Antibody Fv design against a bacterial DUF2283 protein

The target was a small bacterial protein containing a DUF2283 domain. Its site spanned several strands and adjoining loops, mixing hydrophobic and charged side chains.

Target sequence: MKISYDPKIDAMYICFKSGKYDRTKKITDDILVDVTKKGDVLGLEILDAKKQFGDIKQAKIEFSPKPSYQSA

Starting Fv: VH: EVQLLESGGGLVQPGGSLRLSCAASGFPFRLSFMMWVRQAPGKGLEWVSSIYHRKSSIFYADTVKGRFTISRDNSKNTLYLQMNSLRAEDTAVYYCARVILAMGYGVAYWGQGTLVTVSS VL: QSALTQPASVSGSPGQSITISCTGTSSPDGGGTPNSWYQQHPGKAPKLMIYDANWRPSGVSNRFSGSKSGNTASLTISGLQAEDEADYYCSSPLDLYQHVFGTGTKVTVL

The two are predicted to dock like this:
């Protein structure tokens, strides 16, 4: 998963994977999702990102799998 | 079902002006990454201008900067290219095109083009 | 200003495989790293054939394949057919805003 943010245009792109692009669907007036024919998500286009997230200076991504994969 | 249809090409004298239009349908036009690409007769493809969702996301090739203006009207699903101070070297077929970020910023959809001829 | 370098022409006989190269520069403002290929028949609009170096859009024959090594992308057409005779362009998105196209390669089927 790769997150790209361009502060000059205030647009964020989240790429989940490469795949066979089929179409772009509008989620909101500022959020698009790119999908395969089967509906798998390839990426999210987030426009006017400051409106969604505030001032973007840093991001942390924490991957926390379900507890059943981790025996304490 | 994505459709791009250019119009507004024609014959114009050097120094003249022309406005190209591209009618778009079948996708979320307001949020789309659009561009104009031109091709002079017998020559290769040349990127002209790009627009994303806001005015700070407008860019031009050096060869047209200051003379051409890209714009869009989201209420009409229409992309425009205003061309001023036209020169003989601006003679080309002009394509309206859509870029898809999930295709590595590939230019996935193209109109059929409109011919601009700049000649005395 | 910047262009991706392609051979001017490539030819092959029906059924053969041919490969078209496309080379950018490694400099920040050069042609970048090419990642896409377009086919253009005379009088027609370009058609995207390969994206992200080696993916095919729906409706593109699996006879077309792409690869990349460093600043060079390659398009391979296997099982060459008469309808493959066209001009081929590579492209690179220099940044989010601009694109550069290759010089173009005419493919001739003998």
């Amino acid at each position: 998963m790769k997150i790209s943010y361009d502060p000059k245009i205030d647009a964020m792109y989240i790429c989940f994977k490469s795949g066979k692009y089929d179409r772009t669907k509008k989620i909101t007036d500022d959020i698009l999702v790119d999908v395969t024919k089967k509906g798998d998500v390839l990426g999210l286009e987030i426009l006017d990102a400051k409106k969604q997230f505030g001032d973007i200076k840093q991001a942390k991504i924490e991957f926390s799998p379900k507890p059943s994969y981790q025996s304490a | 079902e994505v459709q791009l249809l250019e119009s507004g090409g024609g014959l114009v004298q050097p120094g003249g002006s022309l406005r190209l239009s591209c009618a778009a349908s079948g996708f979320p036009f307001r949020l789309s990454f659009m561009m104009w690409v031109r091709q002079a007769p017998g020559k290769g493809l040349e990127w002209v201008s790009s627009i994303y969702h806001r005015k700070s996301s407008i860019f031009y090739a050096d060869t047209v900067k200051g003379r051409f203006t890209i714009s869009r009207d989201n209420s009409k699903n229409t992309l425009y290219l205003q061309m001023n101070s036209l020169r003989a070297e601006d003679t080309a077929v002009y394509y309206c095109a859509r870029v898809i970020l999930a295709m590595g910023y590939g230019v996935a959809y193209w109109g059929q083009g409109t011919l601009v001829t700049v000649s005395s | 200003q910047s262009a991706l370098t392609q051979p001017a022409s490539v030819s092959g006989s029906p059924g053969q495989s041919i490969t078209i190269s496309c080379t950018g520069t490694s400099s920040p403002d050069g042609g970048g790293t090419p990642n896409s290929w377009y086919q253009q028949h005379p009088g027609k609009a370009p058609k995207l054939m390969i994206y992200d170096a080696n993916w095919r859009p729906s409706g593109v024959s699996n006879r077309f394949s792409g690869s990349k090594s460093g600043n060079t992308a390659s398009l391979t057409i296997s099982g060459l057919q008469a309808e493959d005779e066209a001009d081929y362009y590579c492209s690179s998105p220099l940044d989010l805003y601009q694109h550069v196209f290759g010089t173009g390669t005419k493919v001739t089927v003998l």

HC and LC denote the binder's heavy and light chains, each numbered sequentially. All structures and effects on binding came from computation, and none was measured. Each variant was built on, and compared with, the best design so far, called the incumbent.

1. Mutating P to Y at HC position 28 and R to K at HC position 54 had a positive predicted effect. HC Y28 lay against target K26, as the proline had, but offered a broader surface. HC K54 kept the salt bridge to target D48 and added packing there. Either gain may have outweighed the contacts lost with target I9, Y21 and T24. Both mutations were carried forward.

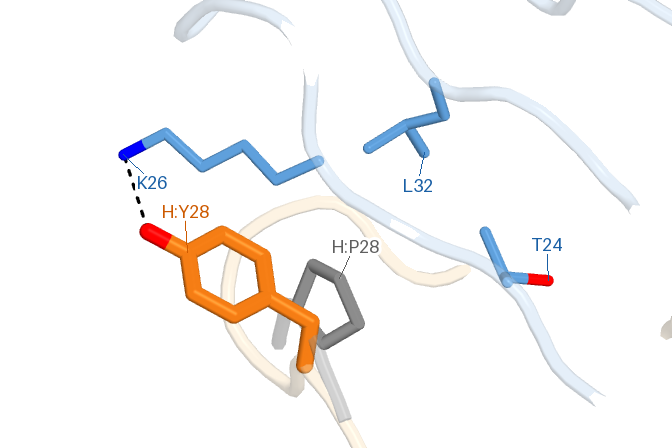
HC P to Y at position 28 is shown near target K26, with the old side chain gray, the new one orange and target residues blue. Throughout, dashed lines are the polar contacts of just the one model drawn; a bond that most other predictions lack is treated as absent in the text.

2. With L to G at HC position 101 and D to R at LC position 52, the variant was far inferior by the score. HC L101 had packed against target Y13 and E45, whereas LC D52 had only grazed target S18. The complex could not be modelled confidently, so a cavity or looser CDR-H3 caused by glycine remained a guess.

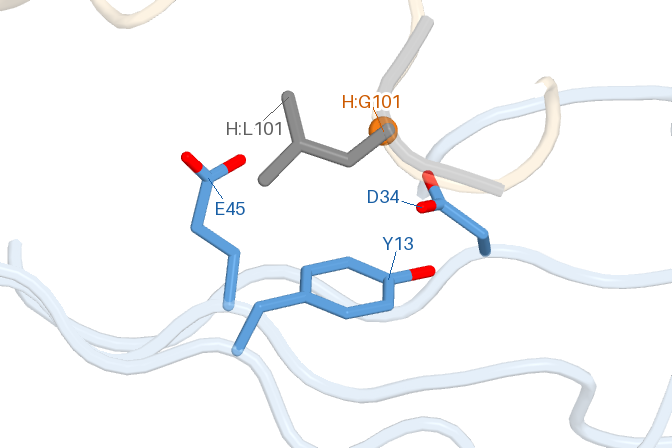
HC L to G at position 101 is shown with target Y13, D34 and E45.

3. The predicted effect of R to D at HC position 30 with W to Y at LC position 55 was negative. Aspartate removed a close approach to the like-charged target K26, but also the salt bridge to target D29, which may have mattered more. LC Y55 hydrogen-bonded to target S18 but no longer reached target G19.

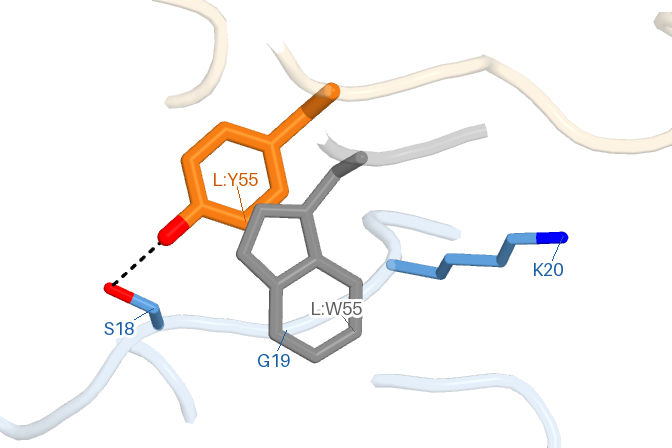
LC W to Y at position 55 is shown with target S18, G19 and K20.

4. S to E at HC position 57 plus Y to H at HC position 109 proved far inferior by the score. HC E57 still lay against target I9, plausibly a poor neighbor for a charge, and position 109 lost a marginal contact with target Y21. Hydrogen bonds from HC Y52 to target E45 and from the HC A102 backbone to target D34 also disappeared.

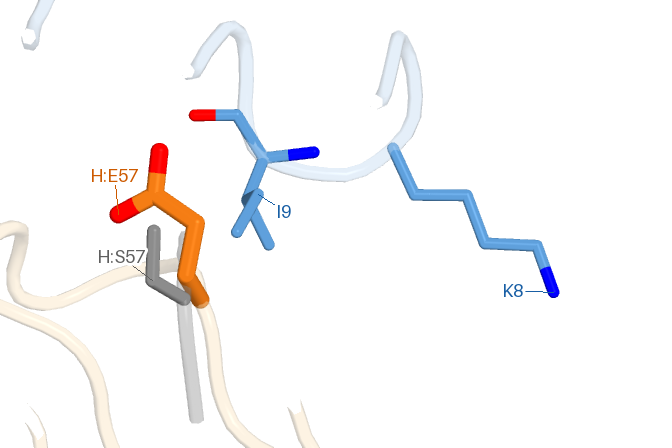
HC S to E at position 57 is shown with target K8 and I9.

5. L to G at LC position 96 and Y to L at LC position 97 made a variant superior by the score. Glycine replaced greasy packing against target D6 with a backbone hydrogen bond, likely a better match for a carboxylate. LC L97 packed on target I9, where tyrosine had only brushed target D6 and K8. HC F33 and Y52 also closed on that isoleucine. Both mutations joined the incumbent.

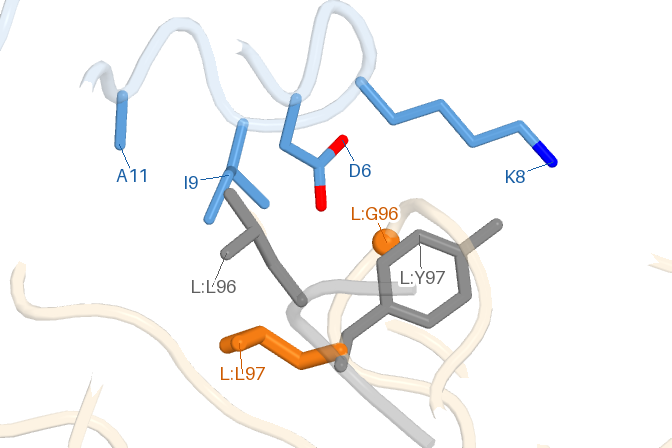
LC L to G at position 96 and Y to L at position 97 are shown with target D6, K8 and I9.

6. For Y to S at HC position 52 and Y to G at LC position 51, the predicted effect was negative. The HC ring had covered target I9 and L47, and the LC framework tyrosine had hydrogen-bonded to the target G19 backbone. Neither small replacement held a contact, and new hydrogen bonds elsewhere in CDR-H2 apparently did not compensate.

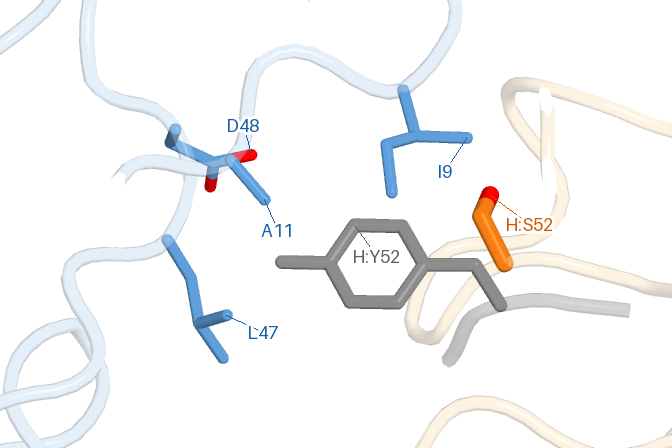
HC Y to S at position 52 is shown with target I9 and L47.

7. R to W at HC position 98 with I to M at HC position 100 had a strongly negative predicted effect. Methionine kept the packing on target Y21, and tryptophan gave up only faint contacts with target Y21 and T24. Hydrogen bonds from HC Y105 to target S4 and LC Y51 to target G19 vanished, suggesting that the base of CDR-H3 had been disturbed.

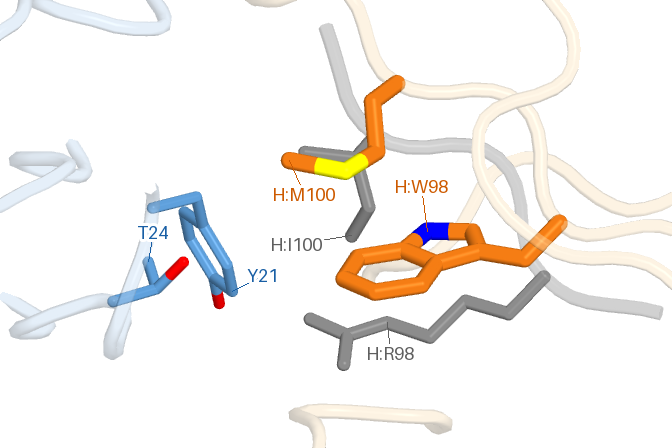
HC R to W at position 98 and I to M at position 100 are shown with target Y21 and T24.

8. The variant with L to S at HC position 101 and R to E at LC position 56 was inferior by the score. Serine still touched target Y13 and E45, though with less nonpolar surface, and LC position 56 lost its slight contact with target K20. Together with variant 2, this suggested a need for hydrophobic bulk at HC position 101, without isolating it.

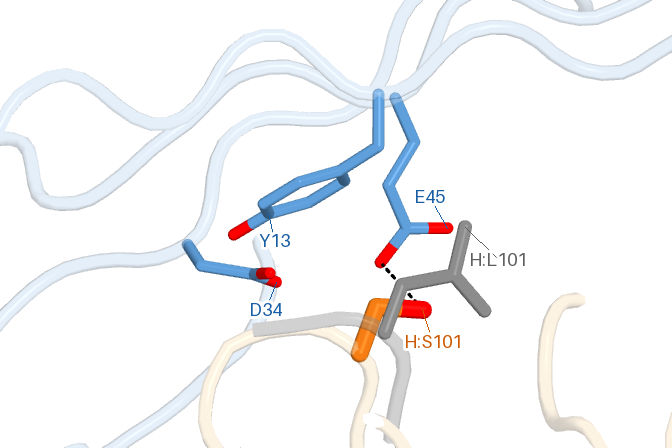
HC L to S at position 101 is shown with target Y13 and E45.

9. Changing L to F at HC position 31 and A to L at HC position 102 was strongly negative in its predicted effect. HC L31 had rested on target K26, D29 and L32, and HC A102 on target Y13, Y21 and D34. No reliable model of the complex emerged. Phenylalanine may have crowded its patch, or leucine may have buried target D34 without a polar partner.

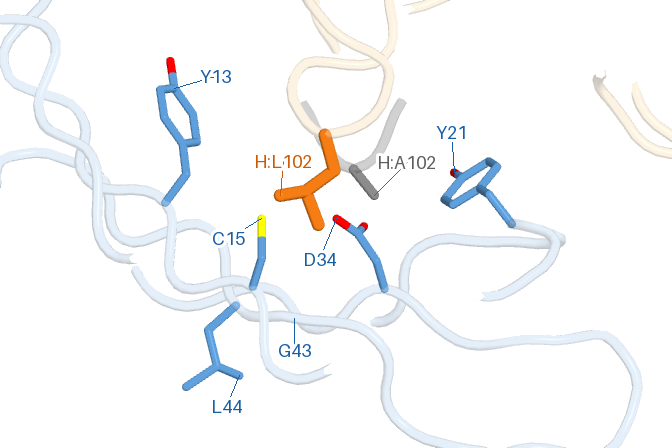
HC A to L at position 102 is shown with target Y13, Y21 and D34.

10. Y to P at HC position 109 and L to I at LC position 94 left the score essentially unchanged, and the incumbent stayed. Only glancing contacts were lost at these positions, with target Y21 and D22 and with target D6, respectively. Both looked peripheral, which pointed away from the lost HC Y109 contact as the explanation for variant 4.

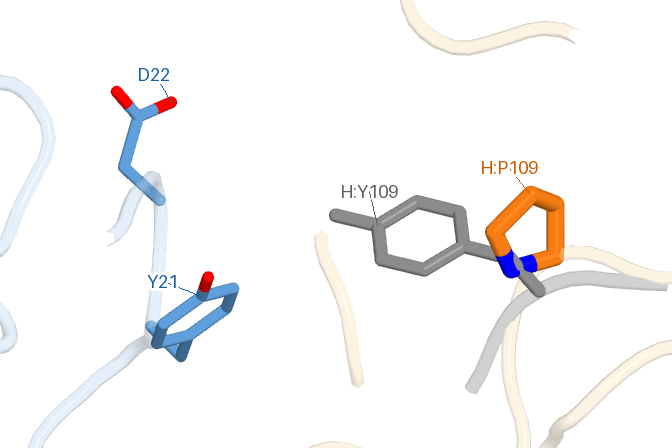
HC Y to P at position 109 is shown with target Y21 and D22.

11. The predicted effect of Y to E at HC position 28 with R to M at HC position 98 was neutral, so neither was kept. Glutamate lost the packing on target K25 and K26 and formed no salt bridge. Methionine lost light contacts with target Y21 and T24. Neither original side chain appeared essential.

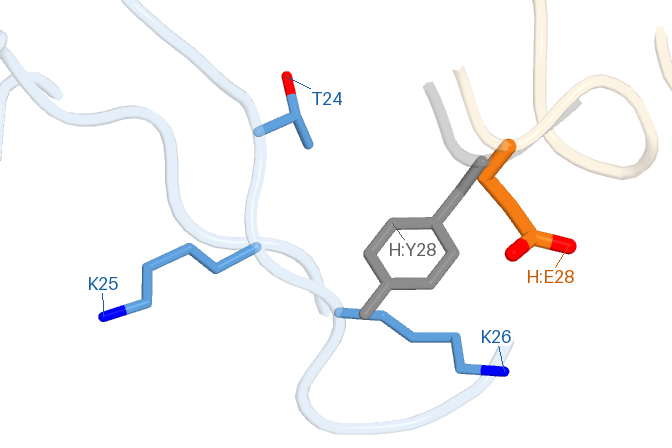
HC Y to E at position 28 is shown with target K25 and K26.

12. A to R at HC position 102 and P to Y at LC position 93 had a positive predicted effect. Arginine retained the packing on target Y13, Y21 and D34 and added a salt bridge to D34, arguing against size alone as leucine's problem there. LC Y93 packed on and hydrogen-bonded to target D6, which proline had not reached. Two acids thus gained polar partners, although HC I100 and M103 stopped packing on target Y21. The pair was carried forward.

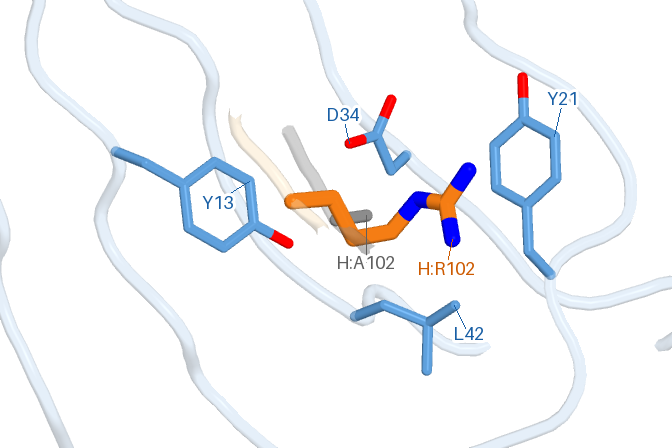
HC A to R at position 102 is shown with target Y13, Y21 and D34.

13. S to W at HC position 57 with H to L at LC position 99 was inferior by the score. Tryptophan packed on target I9, which serine had only skimmed, but HC K54 lost its packing on target D48. LC position 99 had no stable target contact either way. The contacts explained little of the decline.

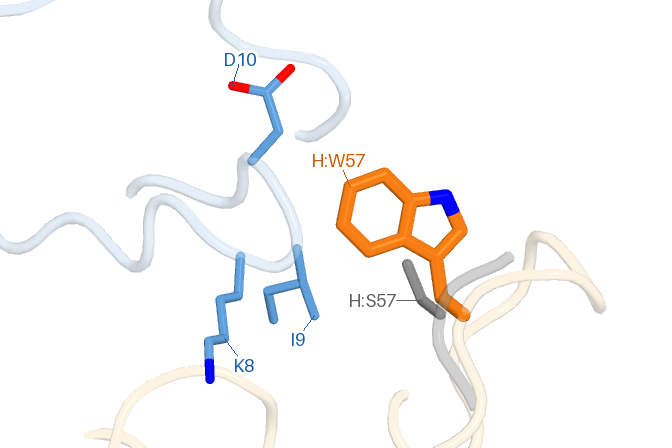
HC S to W at position 57 is shown with target K8, I9 and D10.

14. Y to D at LC position 93 and D to A at LC position 95 produced a large negative predicted effect. The first removed the hydrogen bond and packing at target D6 and brought another acid into its neighborhood. The second relieved a like-charge approach to D6 but sacrificed the salt bridge to target K8. Both losses plausibly contributed.

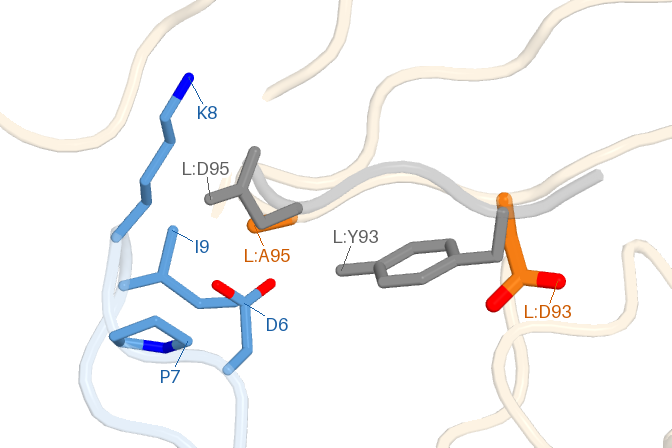
LC Y to D at position 93 and D to A at position 95 are shown with target D6 and K8.

15. Pairing S to W at HC position 57 with T to D at LC position 33 gave a variant inferior by the score. Tryptophan again packed on target I9, while LC position 33 stayed off the target. Two declines with different noncontacting partners implicated the tryptophan, although no contact showed why.

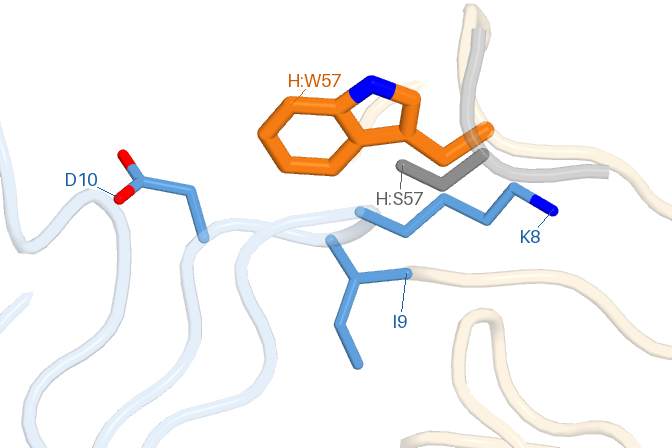
HC S to W at position 57 is shown beside target K8 and I9.

16. The predicted effect was negative for S to Y at HC position 57 with Y to H at HC position 105. HC Y57 packed on target K8 and I9. HC Y105 had hydrogen-bonded to the backbone of target S4 and A11 and packed on target D6. Histidine, probably too short to do the same, merely brushed target D6 and I9.

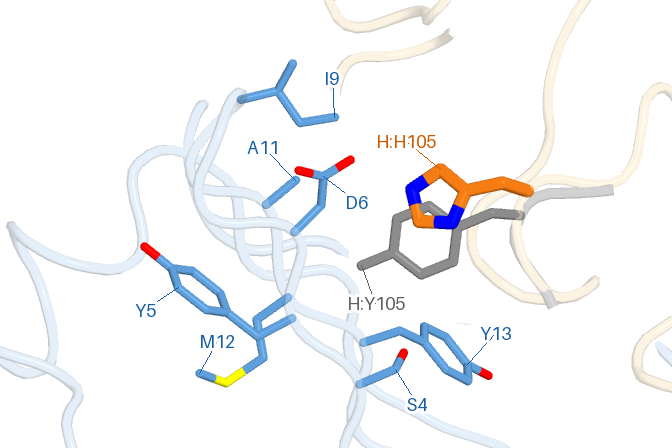
HC Y to H at position 105 is shown with target S4, D6 and A11.

17. V to M at HC position 99 and A to V at LC position 53 had no appreciable predicted effect and were not kept. Neither position held a target contact before or after, consistent with both lying outside the interface.

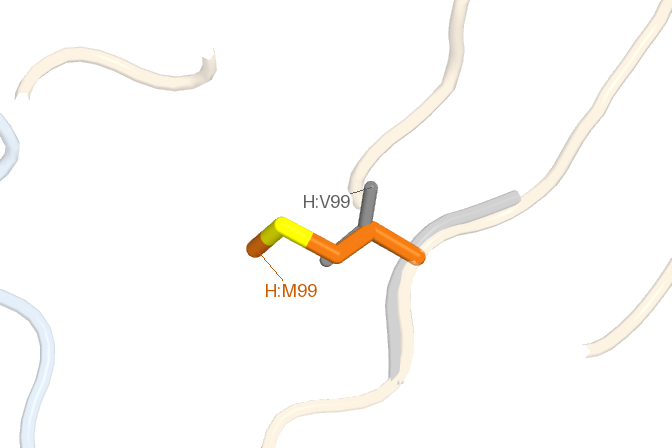
HC V to M at position 99 is shown, with no target residue close enough to draw.

The best design was variant 12, which combined the mutations of variants 1, 5 and 12. It was far superior to the start by the score, with a confidently modelled interface.

Final Fv: VH: EVQLLESGGGLVQPGGSLRLSCAASGFYFRLSFMMWVRQAPGKGLEWVSSIYHKKSSIFYADTVKGRFTISRDNSKNTLYLQMNSLRAEDTAVYYCARVILRMGYGVAYWGQGTLVTVSS VL: QSALTQPASVSGSPGQSITISCTGTSSPDGGGTPNSWYQQHPGKAPKLMIYDANWRPSGVSNRFSGSKSGNTASLTISGLQAEDEADYYCSSYLDGLQHVFGTGTKVTVL

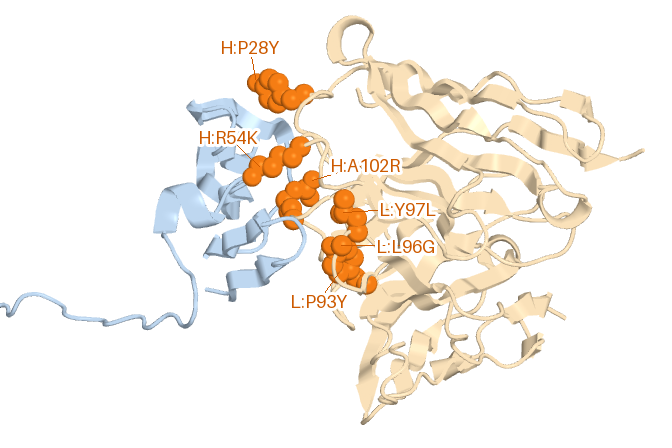
The final complex is shown with the target pale blue, the binder pale orange and side chains that differ from the start as orange spheres.

Although mutations always came in pairs, limiting individual credit, the predictions favored polar partners for the target's charges. These were HC R102 for target D34, HC R30 for target D29, HC lysine at position 54 beside target D48, LC D95 for target K8, and LC Y93 with the LC G96 backbone for target D6.

They also favored nonpolar or aromatic cover for target I9 from HC F33, Y52 and F59 and LC L97, leucine at HC position 101 against target Y13, and leucine at HC position 31 against target L32. Tyrosine at HC position 105 supplied hydrogen bonds to the target backbone.

The predictions disfavored variants that shrank HC positions 52, 101 or 105, put acids at HC position 30 or LC position 93, or introduced HC F31 with L102 or HC W98 with M100. Every variant that enlarged HC S57 was inferior by the score, even when it added packing on target I9.